The target is a DH domain-containing protein from Cyclophyllidea: MSTSRDSLLEYRQQPLLELVHSEENYVQQLQLVRDTYMTVVSTQHFLTTTPSLLRSESCCSERSSTLSNRPSPETSLSPLQPIPTPPAELANRWRIIWGNWVQLTEWHSQFVEKLKRAVHEQPDDVPRLFLNSQSRLRQMYMKYCENYPKAVILVAPFKTYFEELRRAFFDKNDILSRLMQPIQRVTRYQLPMMEALKLTEQAGTDEAATWRAAVIVLKNLPNDVQLMLEVSAQILIFFILN

The starting design is a minibinder of 78 residues: LEELKKELGVPKYLAFLKDLIENAKSNRERLLYIILFAAAFLEIDGKDQNPGEGGMSYDESREEMKKLLVLLREILAQ

The predicted pose of the binder on its target:
Amino acid sequence: MSTSRDSLLEYRQQPLLELVHSEENYVQQLQLVRDTYMTVVSTQHFLTTTPSLLRSESCCSERSSTLSNRPSPETSLSPLQPIPTPPAELANRWRIIWGNWVQLTEWHSQFVEKLKRAVHEQPDDVPRLFLNSQSRLRQMYMKYCENYPKAVILVAPFKTYFEELRRAFFDKNDILSRLMQPIQRVTRYQLPMMEALKLTEQAGTDEAATWRAAVIVLKNLPNDVQLMLEVSAQILIFFILN
Amino acid sequence: LEELKKELGVPKYLAFLKDLIENAKSNRERLLYIILFAAAFLEIDGKDQNPGEGGMSYDESREEMKKLLVLLREILAQ
Repeated sequence: MSTSRDSLLEYRQQPLLELVHSEENYVQQLQLVRDTYMTVVSTQHFLTTTPSLLRSESCCSERSSTLSNRPSPETSLSPLQPIPTPPAELANRWRIIWGNWVQLTEWHSQFVEKLKRAVHEQPDDVPRLFLNSQSRLRQMYMKYCENYPKAVILVAPFKTYFEELRRAFFDKNDILSRLMQPIQRVTRYQLPMMEALKLTEQAGTDEAATWRAAVIVLKNLPNDVQLMLEVSAQILIFFILN
Repeated sequence: LEELKKELGVPKYLAFLKDLIENAKSNRERLLYIILFAAAFLEIDGKDQNPGEGGMSYDESREEMKKLLVLLREILAQ
């Protein structure tokens, strides 16, 4: 063999760094939705609250003599986006659209830090992270998929409104693409882990069995998620037709 | 039925629901039991391969979910 164990384990870091990068991006996408789309009803309520509850009463102090370093109007406009008002029917059911999005965001925000630490400090801990998380991942994503058909049905009549909202948030992704992102993510762990497994096997370390077990988990997870999605969709179609 | 789930545990409850689905007298009754089965499937431990006498393992429950999907499609095709 022309490639040493240490060289193979160094090459293994490339698919693991890609895994970290993709997880960081996924967390950023989850946070974006949480911090934009999911705040719309709360932001609408805040804007319609009485002036005594708003910060408008403090605006007189900002007109005072600190003129040369005063924040520009563009800075004050950044936190206040013009947010189109949702129809009442949609606003009343806004929470349903997102399902357990907050749960996904919170869990993955913690998971990405564990993943980064493992890849940097002890790469053989990466498969252990997935093995220890398998039941939690399965439950969270099956729960998301159980809700997904309801979210799509709810969103579909309001495409024009969601396009206005997308433009207001400068989002390049339409609402249906955003709702699909968690389902797509669960399918994307297996390839970088399979690449890392191959290099671990070639290196001949005793950790290969742990990596094989993690890859099996990550190959099976999309199957359970897809199964729940299909069952939930058929149940919903039955209720609509009857 | 929810009290029975607590008493039996999820693996045995799933087996009980499978029997109810198979013996249901109408498609509406069958659908109600399928809904309960799917909800309980969310609760099963993905590592549980030894559920005890009369219980469904994780792998058995997953295969049953696949059969229920086919059954749901057949019901809707009528």

The site spans two helical stretches of the target. One carries Gln134, Arg138 and Met142. The other presents a nonpolar strip, from Leu227 and Met228 through Val231 and Ile235 to Phe238 and Phe239, bordered by Asp224, Glu230 and Gln234. The binder meets this surface with its third and fourth helices and the loop between them. Throughout, residues numbered up to 78 are the binder's, and higher numbers are the target's.

All structures and binding effects here are computed, not measured. Each mutant is made from and compared with the running best, initially the starting design.

Leu69Tyr+Leu76Tyr is predicted to weaken binding. Both leucines lie on the binder's fourth helix, Leu69 against the target's Glu230 and Val231, and Leu76 against Gln234, Ile237 and Phe238. The mutant cannot be placed reliably on the target. The aromatic rings may need more room than this face allows, but their effects cannot be separated.

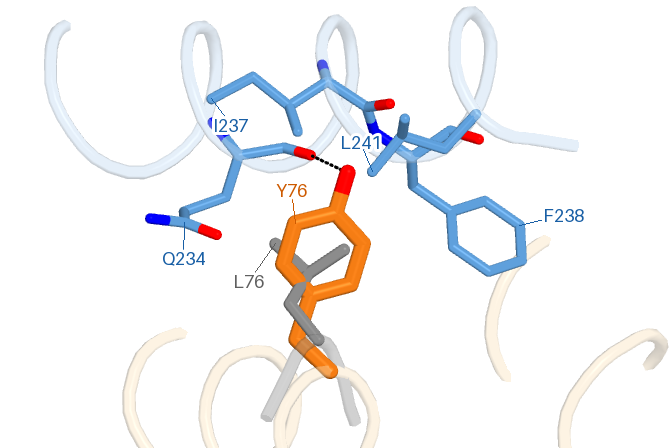
Leu76Tyr beside Gln234, Ile237, Phe238 and Leu241, with the old side chain gray, the new one orange and target residues blue. Throughout, dashed lines are the polar contacts of just the one model drawn; some don't hold up in repeat predictions, and the text doesn't count them.

Ile35Met leaves predicted binding about the same. From the third helix, methionine rests on the target's Ile235 and Phe239 just as isoleucine does. This patch appears to accept either a branched or a flexible nonpolar side chain, and the running best keeps isoleucine.

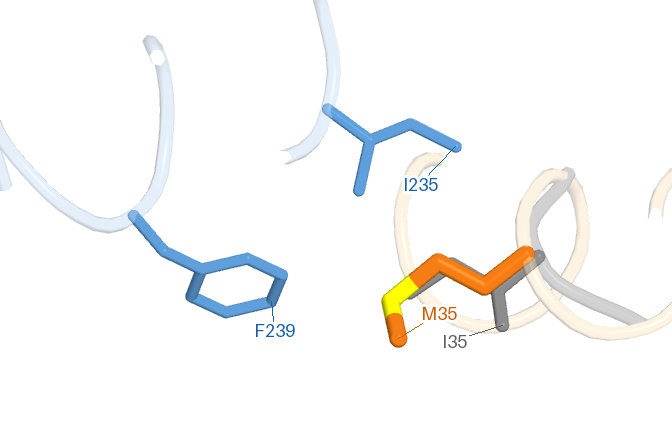
Ile35Met with the target's Ile235 and Phe239.

Weaker binding is predicted for Leu69His+Arg73Ser. In the running best, Leu69 covers the target's Val231, while Arg73, a helical turn away, forms a salt bridge with Glu230 and lies against Gln234. Histidine is more polar than leucine, and serine is short and uncharged. Either could be costly, and the model offers no dependable arrangement in which to tell them apart.

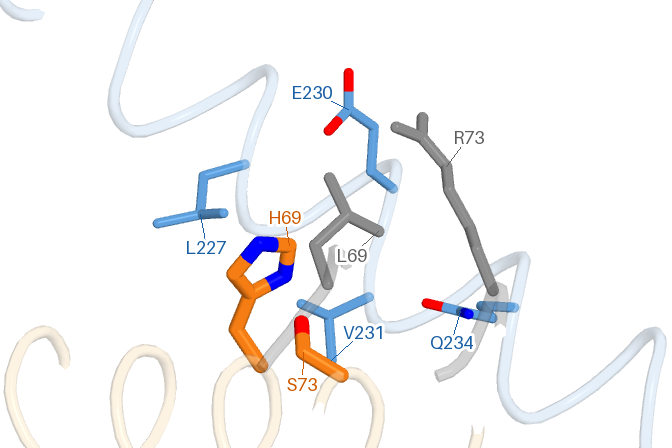
Leu69His+Arg73Ser near the target's Leu227, Glu230, Val231 and Gln234.

Leu69Met, made alone, is predicted to weaken binding. Leucine's fit against the target's Glu230 and Val231 gives way to an uncertain placement of the binder. Since methionine is also nonpolar and of similar size, the position probably depends on leucine's branched shape, a reading consistent with the mutants carrying tyrosine and histidine here.

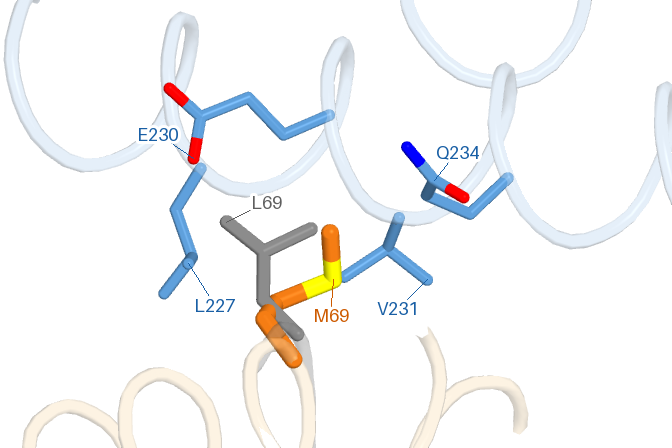
Leu69Met among the target's Leu227, Glu230, Val231 and Gln234.

With Ile44Glu+Lys66Trp, binding is expected to weaken. Ile44, in the binder's loop, hydrogen bonds through its backbone to the target's Arg138, and Lys66, on the fourth helix, leans on Leu227. A glutamate near arginine might seem attractive, but a backbone contact does not mean that the side chain points the same way. The mutant's geometry is too uncertain to assign a cause.

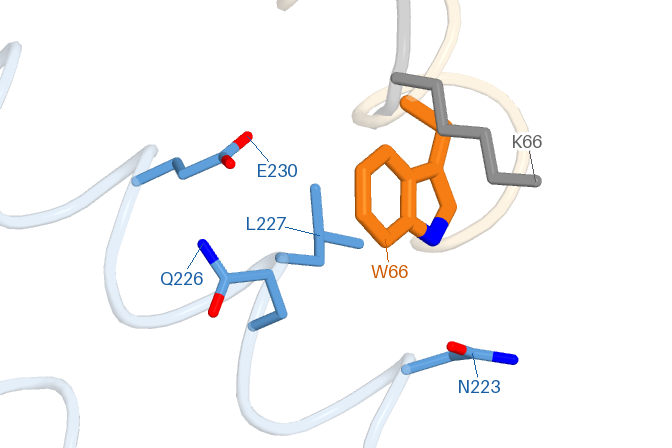
Lys66Trp with the target's Asn223, Gln226, Leu227 and Glu230.

Met65Leu weakens predicted binding. Met65 extends from the fourth helix onto the target's Leu227 and Val231, whereas the leucine mutant has no well-defined bound position. Methionine's longer, unbranched chain may reach where leucine cannot. Together with Leu69Met, this suggests that similar nonpolar residues need not be interchangeable. The starting design remains the running best.

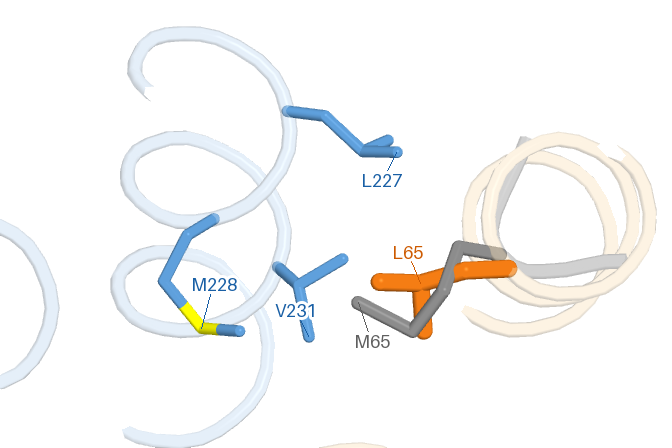
Met65Leu beside the target's Leu227, Met228 and Val231.

Leu76Asn is predicted to strengthen binding greatly. Leucine, near the end of the fourth helix, simply rests against the target's Gln234, Ile237 and Phe238. Asparagine keeps contact with Ile237 and Phe238, adds Leu241, and hydrogen bonds to both the backbone and the side chain of Gln234. Its compact amide probably supplies a directional anchor at little cost in packing. This mutant becomes the running best.

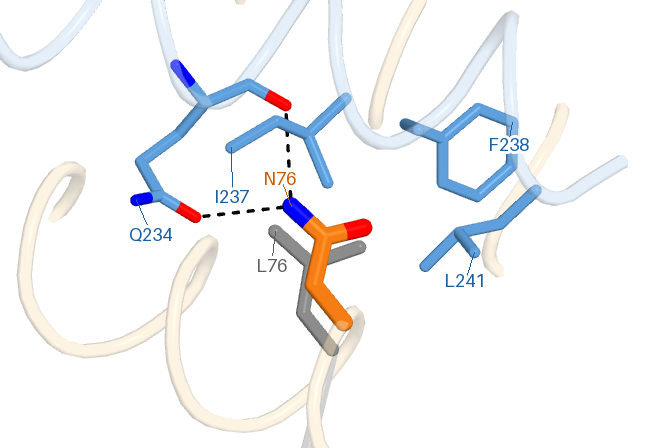
Leu76Asn with the target's Gln234, Ile237, Phe238 and Leu241.

For Leu72Arg+Ile75Leu, the prediction is much weaker binding. On the fourth helix, Leu72 sits against the target's Val231 and Gln234, and Ile75 against Phe238. No trustworthy complex emerges for the mutant. Forcing a long, charged arginine onto the nonpolar strip is a plausible cause, although the change at 75 may contribute.

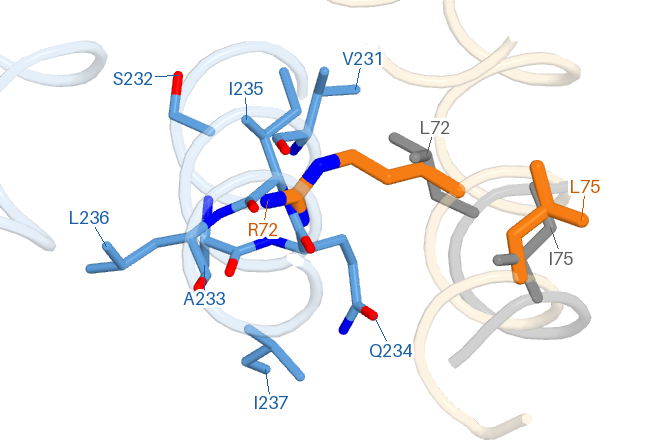
Leu72Arg+Ile75Leu laid onto the earlier design's pose, with target residues Val231 through Ile237.

Arg73Gln+Ile75Phe is predicted to weaken binding. Glutamine stays against the target's Gln234 but loses arginine's salt bridge to Glu230, and phenylalanine meets Phe238 as isoleucine does. Elsewhere, the binder's Ala38 loses touch with Met228, and Leu72 with Val231. These losses suggest that the helices seat less closely, though neither mutation can be singled out.

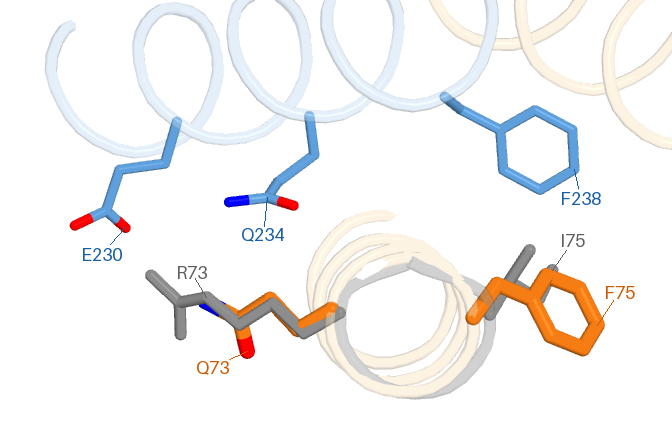
Arg73Gln+Ile75Phe near the target's Glu230, Gln234 and Phe238.

Lys47His+Arg62Asp sharply weakens binding in the prediction. In the running best, the loop's Lys47 lies on the target's Gln134, and Arg62 of the fourth helix forms a salt bridge with Asp224. Aspartate at 62 would remove that pairing and bring like charges together. Repulsion is only an inference, since the mutant's placement is unresolved and Lys47 changes too.

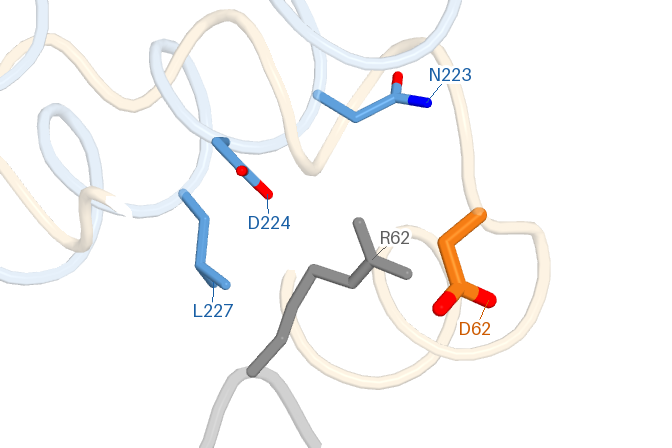
Arg62Asp superimposed on the earlier design's pose, with the target's Asn223, Asp224 and Leu227.

Gly46Pro is predicted to strengthen binding. The loop glycine only grazes the target's Ser135, whereas proline's ring settles against Gln134 and Arg138. The binder's Leu42 also gains a backbone hydrogen bond to Arg138 and contacts with Gln139 and Lys143, while Asp45 loses its hydrogen bond to Ser135. Proline restricts the backbone and may hold the loop in a shape that suits this target helix. It joins Asn76 in the running best.

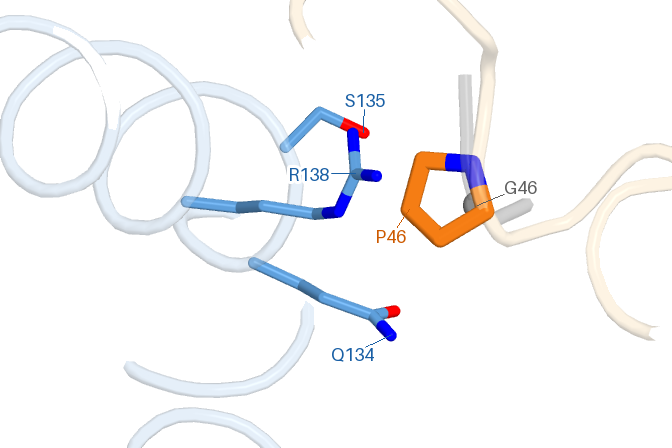
Gly46Pro beside the target's Gln134, Ser135 and Arg138.

Ala39Tyr makes little difference to predicted binding. Alanine, on the third helix, has no lasting contact with the target, while tyrosine lies against Glu146 and hydrogen bonds to it. In the loop, Asp45 regains its bond to Ser135, and Lys47 bonds to the backbone of Leu131. The added contacts bring no clear benefit, perhaps because exposed polar groups merely trade bonds with water for bonds with protein. The mutation is not kept.

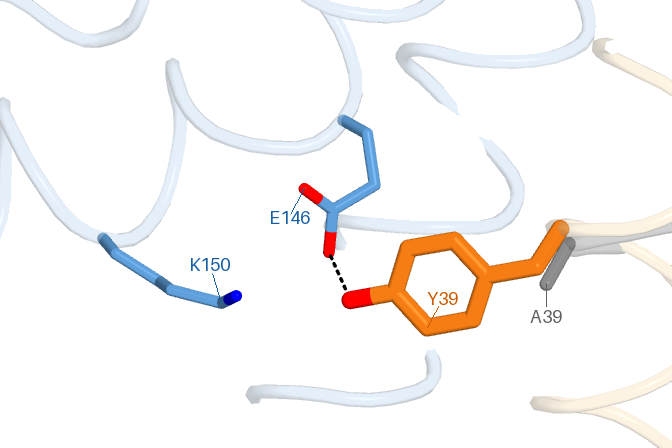
Ala39Tyr with the target's Glu146 and Lys150.

Binding is predicted to be essentially unchanged by Arg73Lys. Lysine preserves the positive charge and the contact with the target's Gln234, but not the salt bridge to Glu230. That bridge therefore seems dispensable, and its loss alone is unlikely to explain the mutants with serine or glutamine here. Arginine stays in the running best.

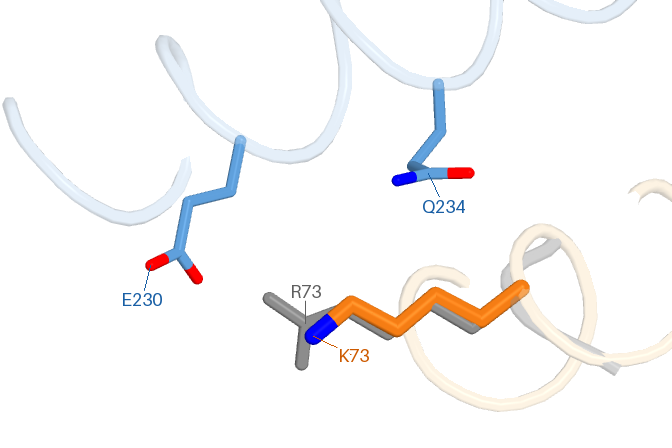
Arg73Lys near the target's Glu230 and Gln234.

Ile34Glu is predicted to weaken binding severely. Ile34, on the third helix, only brushes the target's Ile235, and glutamate finds no steady partner there. The binder shifts: Leu31 leaves Ile235, Phe238 and Phe239, Leu32 moves onto those phenylalanines, and Arg28 hydrogen bonds to Asn242. Despite its slight direct contact, isoleucine may help seat the helix beside a nonpolar surface that accommodates a charge poorly.

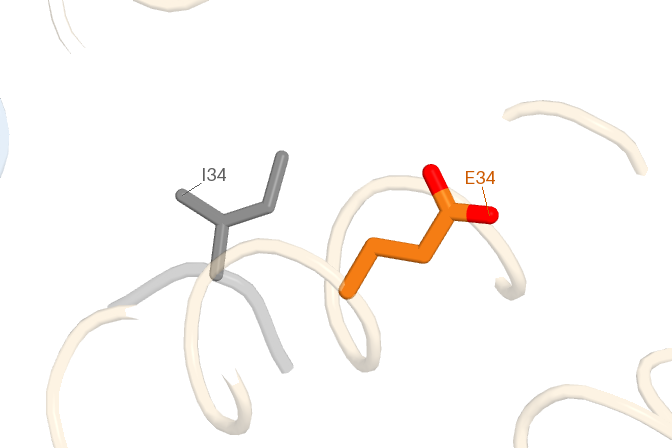
Ile34Glu with the old binder laid onto the new pose, and no target residue near enough to be drawn.

Stronger binding is predicted for Leu31Val+Ala39Lys, both on the third helix. The smaller valine retains leucine's contacts with the target's Ile235, Phe238 and Phe239. Lysine forms a salt bridge with Glu146, which alanine does not reach. Charge pairing may offer something that tyrosine's hydrogen bond does not, or valine may fit more closely; no mutant isolates either. Both are carried forward.

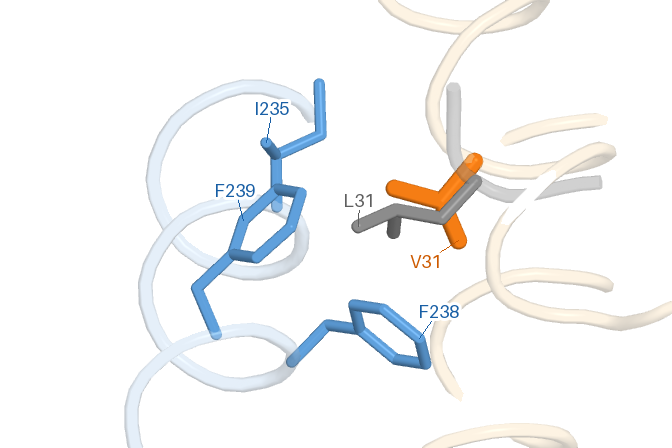
Leu31Val with the target's Ile235, Phe238 and Phe239.

The best design overall carries Leu31Val+Ala39Lys+Gly46Pro+Leu76Asn. Its interface is modelled with confidence, and it is predicted to bind far more strongly than the start. Its sequence is: LEELKKELGVPKYLAFLKDLIENAKSNRERVLYIILFAKAFLEIDPKDQNPGEGGMSYDESREEMKKLLVLLREINAQ

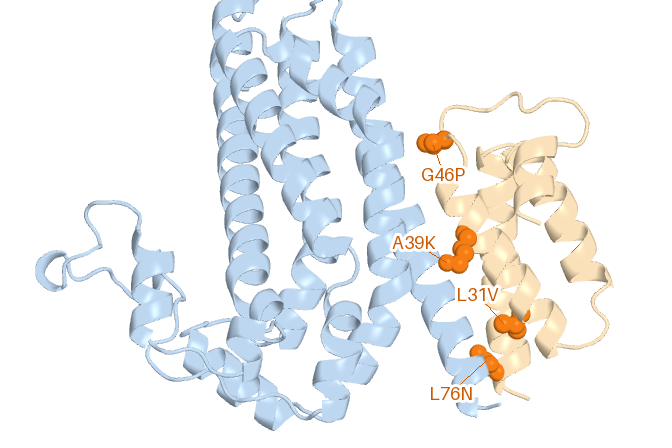
The whole final complex, with the target pale blue, the binder pale orange and the side chains that differ from the start as orange spheres.

The predictions favor a binder that covers the target's nonpolar strip with closely fitted side chains. On the fourth helix, Met65, Leu69 and Leu72 surround the target's Val231, with methionine preferred to leucine at 65 and the reverse at 69, while Ile75 meets Phe238. On the third, aliphatic residues at 31 and 35 cover Ile235 and Phe239, with some freedom of shape at 35. Phe41 and Leu42 cover Met142, and Tyr58 bridges Arg138 and Asp224, though these three positions are untested.

Around this core, the predictions favor a small amide at 76 to hydrogen bond with the target's Gln234, and proline at 46 in a loop whose backbone engages Arg138. They also favor positive side chains facing the target's acids, Lys39 at Glu146 and Arg62 at Asp224, although that evidence comes from paired mutations. Position 73 takes arginine or lysine about equally. The predictions argue against an acid at 34 and, less certainly, against an acid at 62, a charge at 72 or bulky rings along the fourth helix's contact face.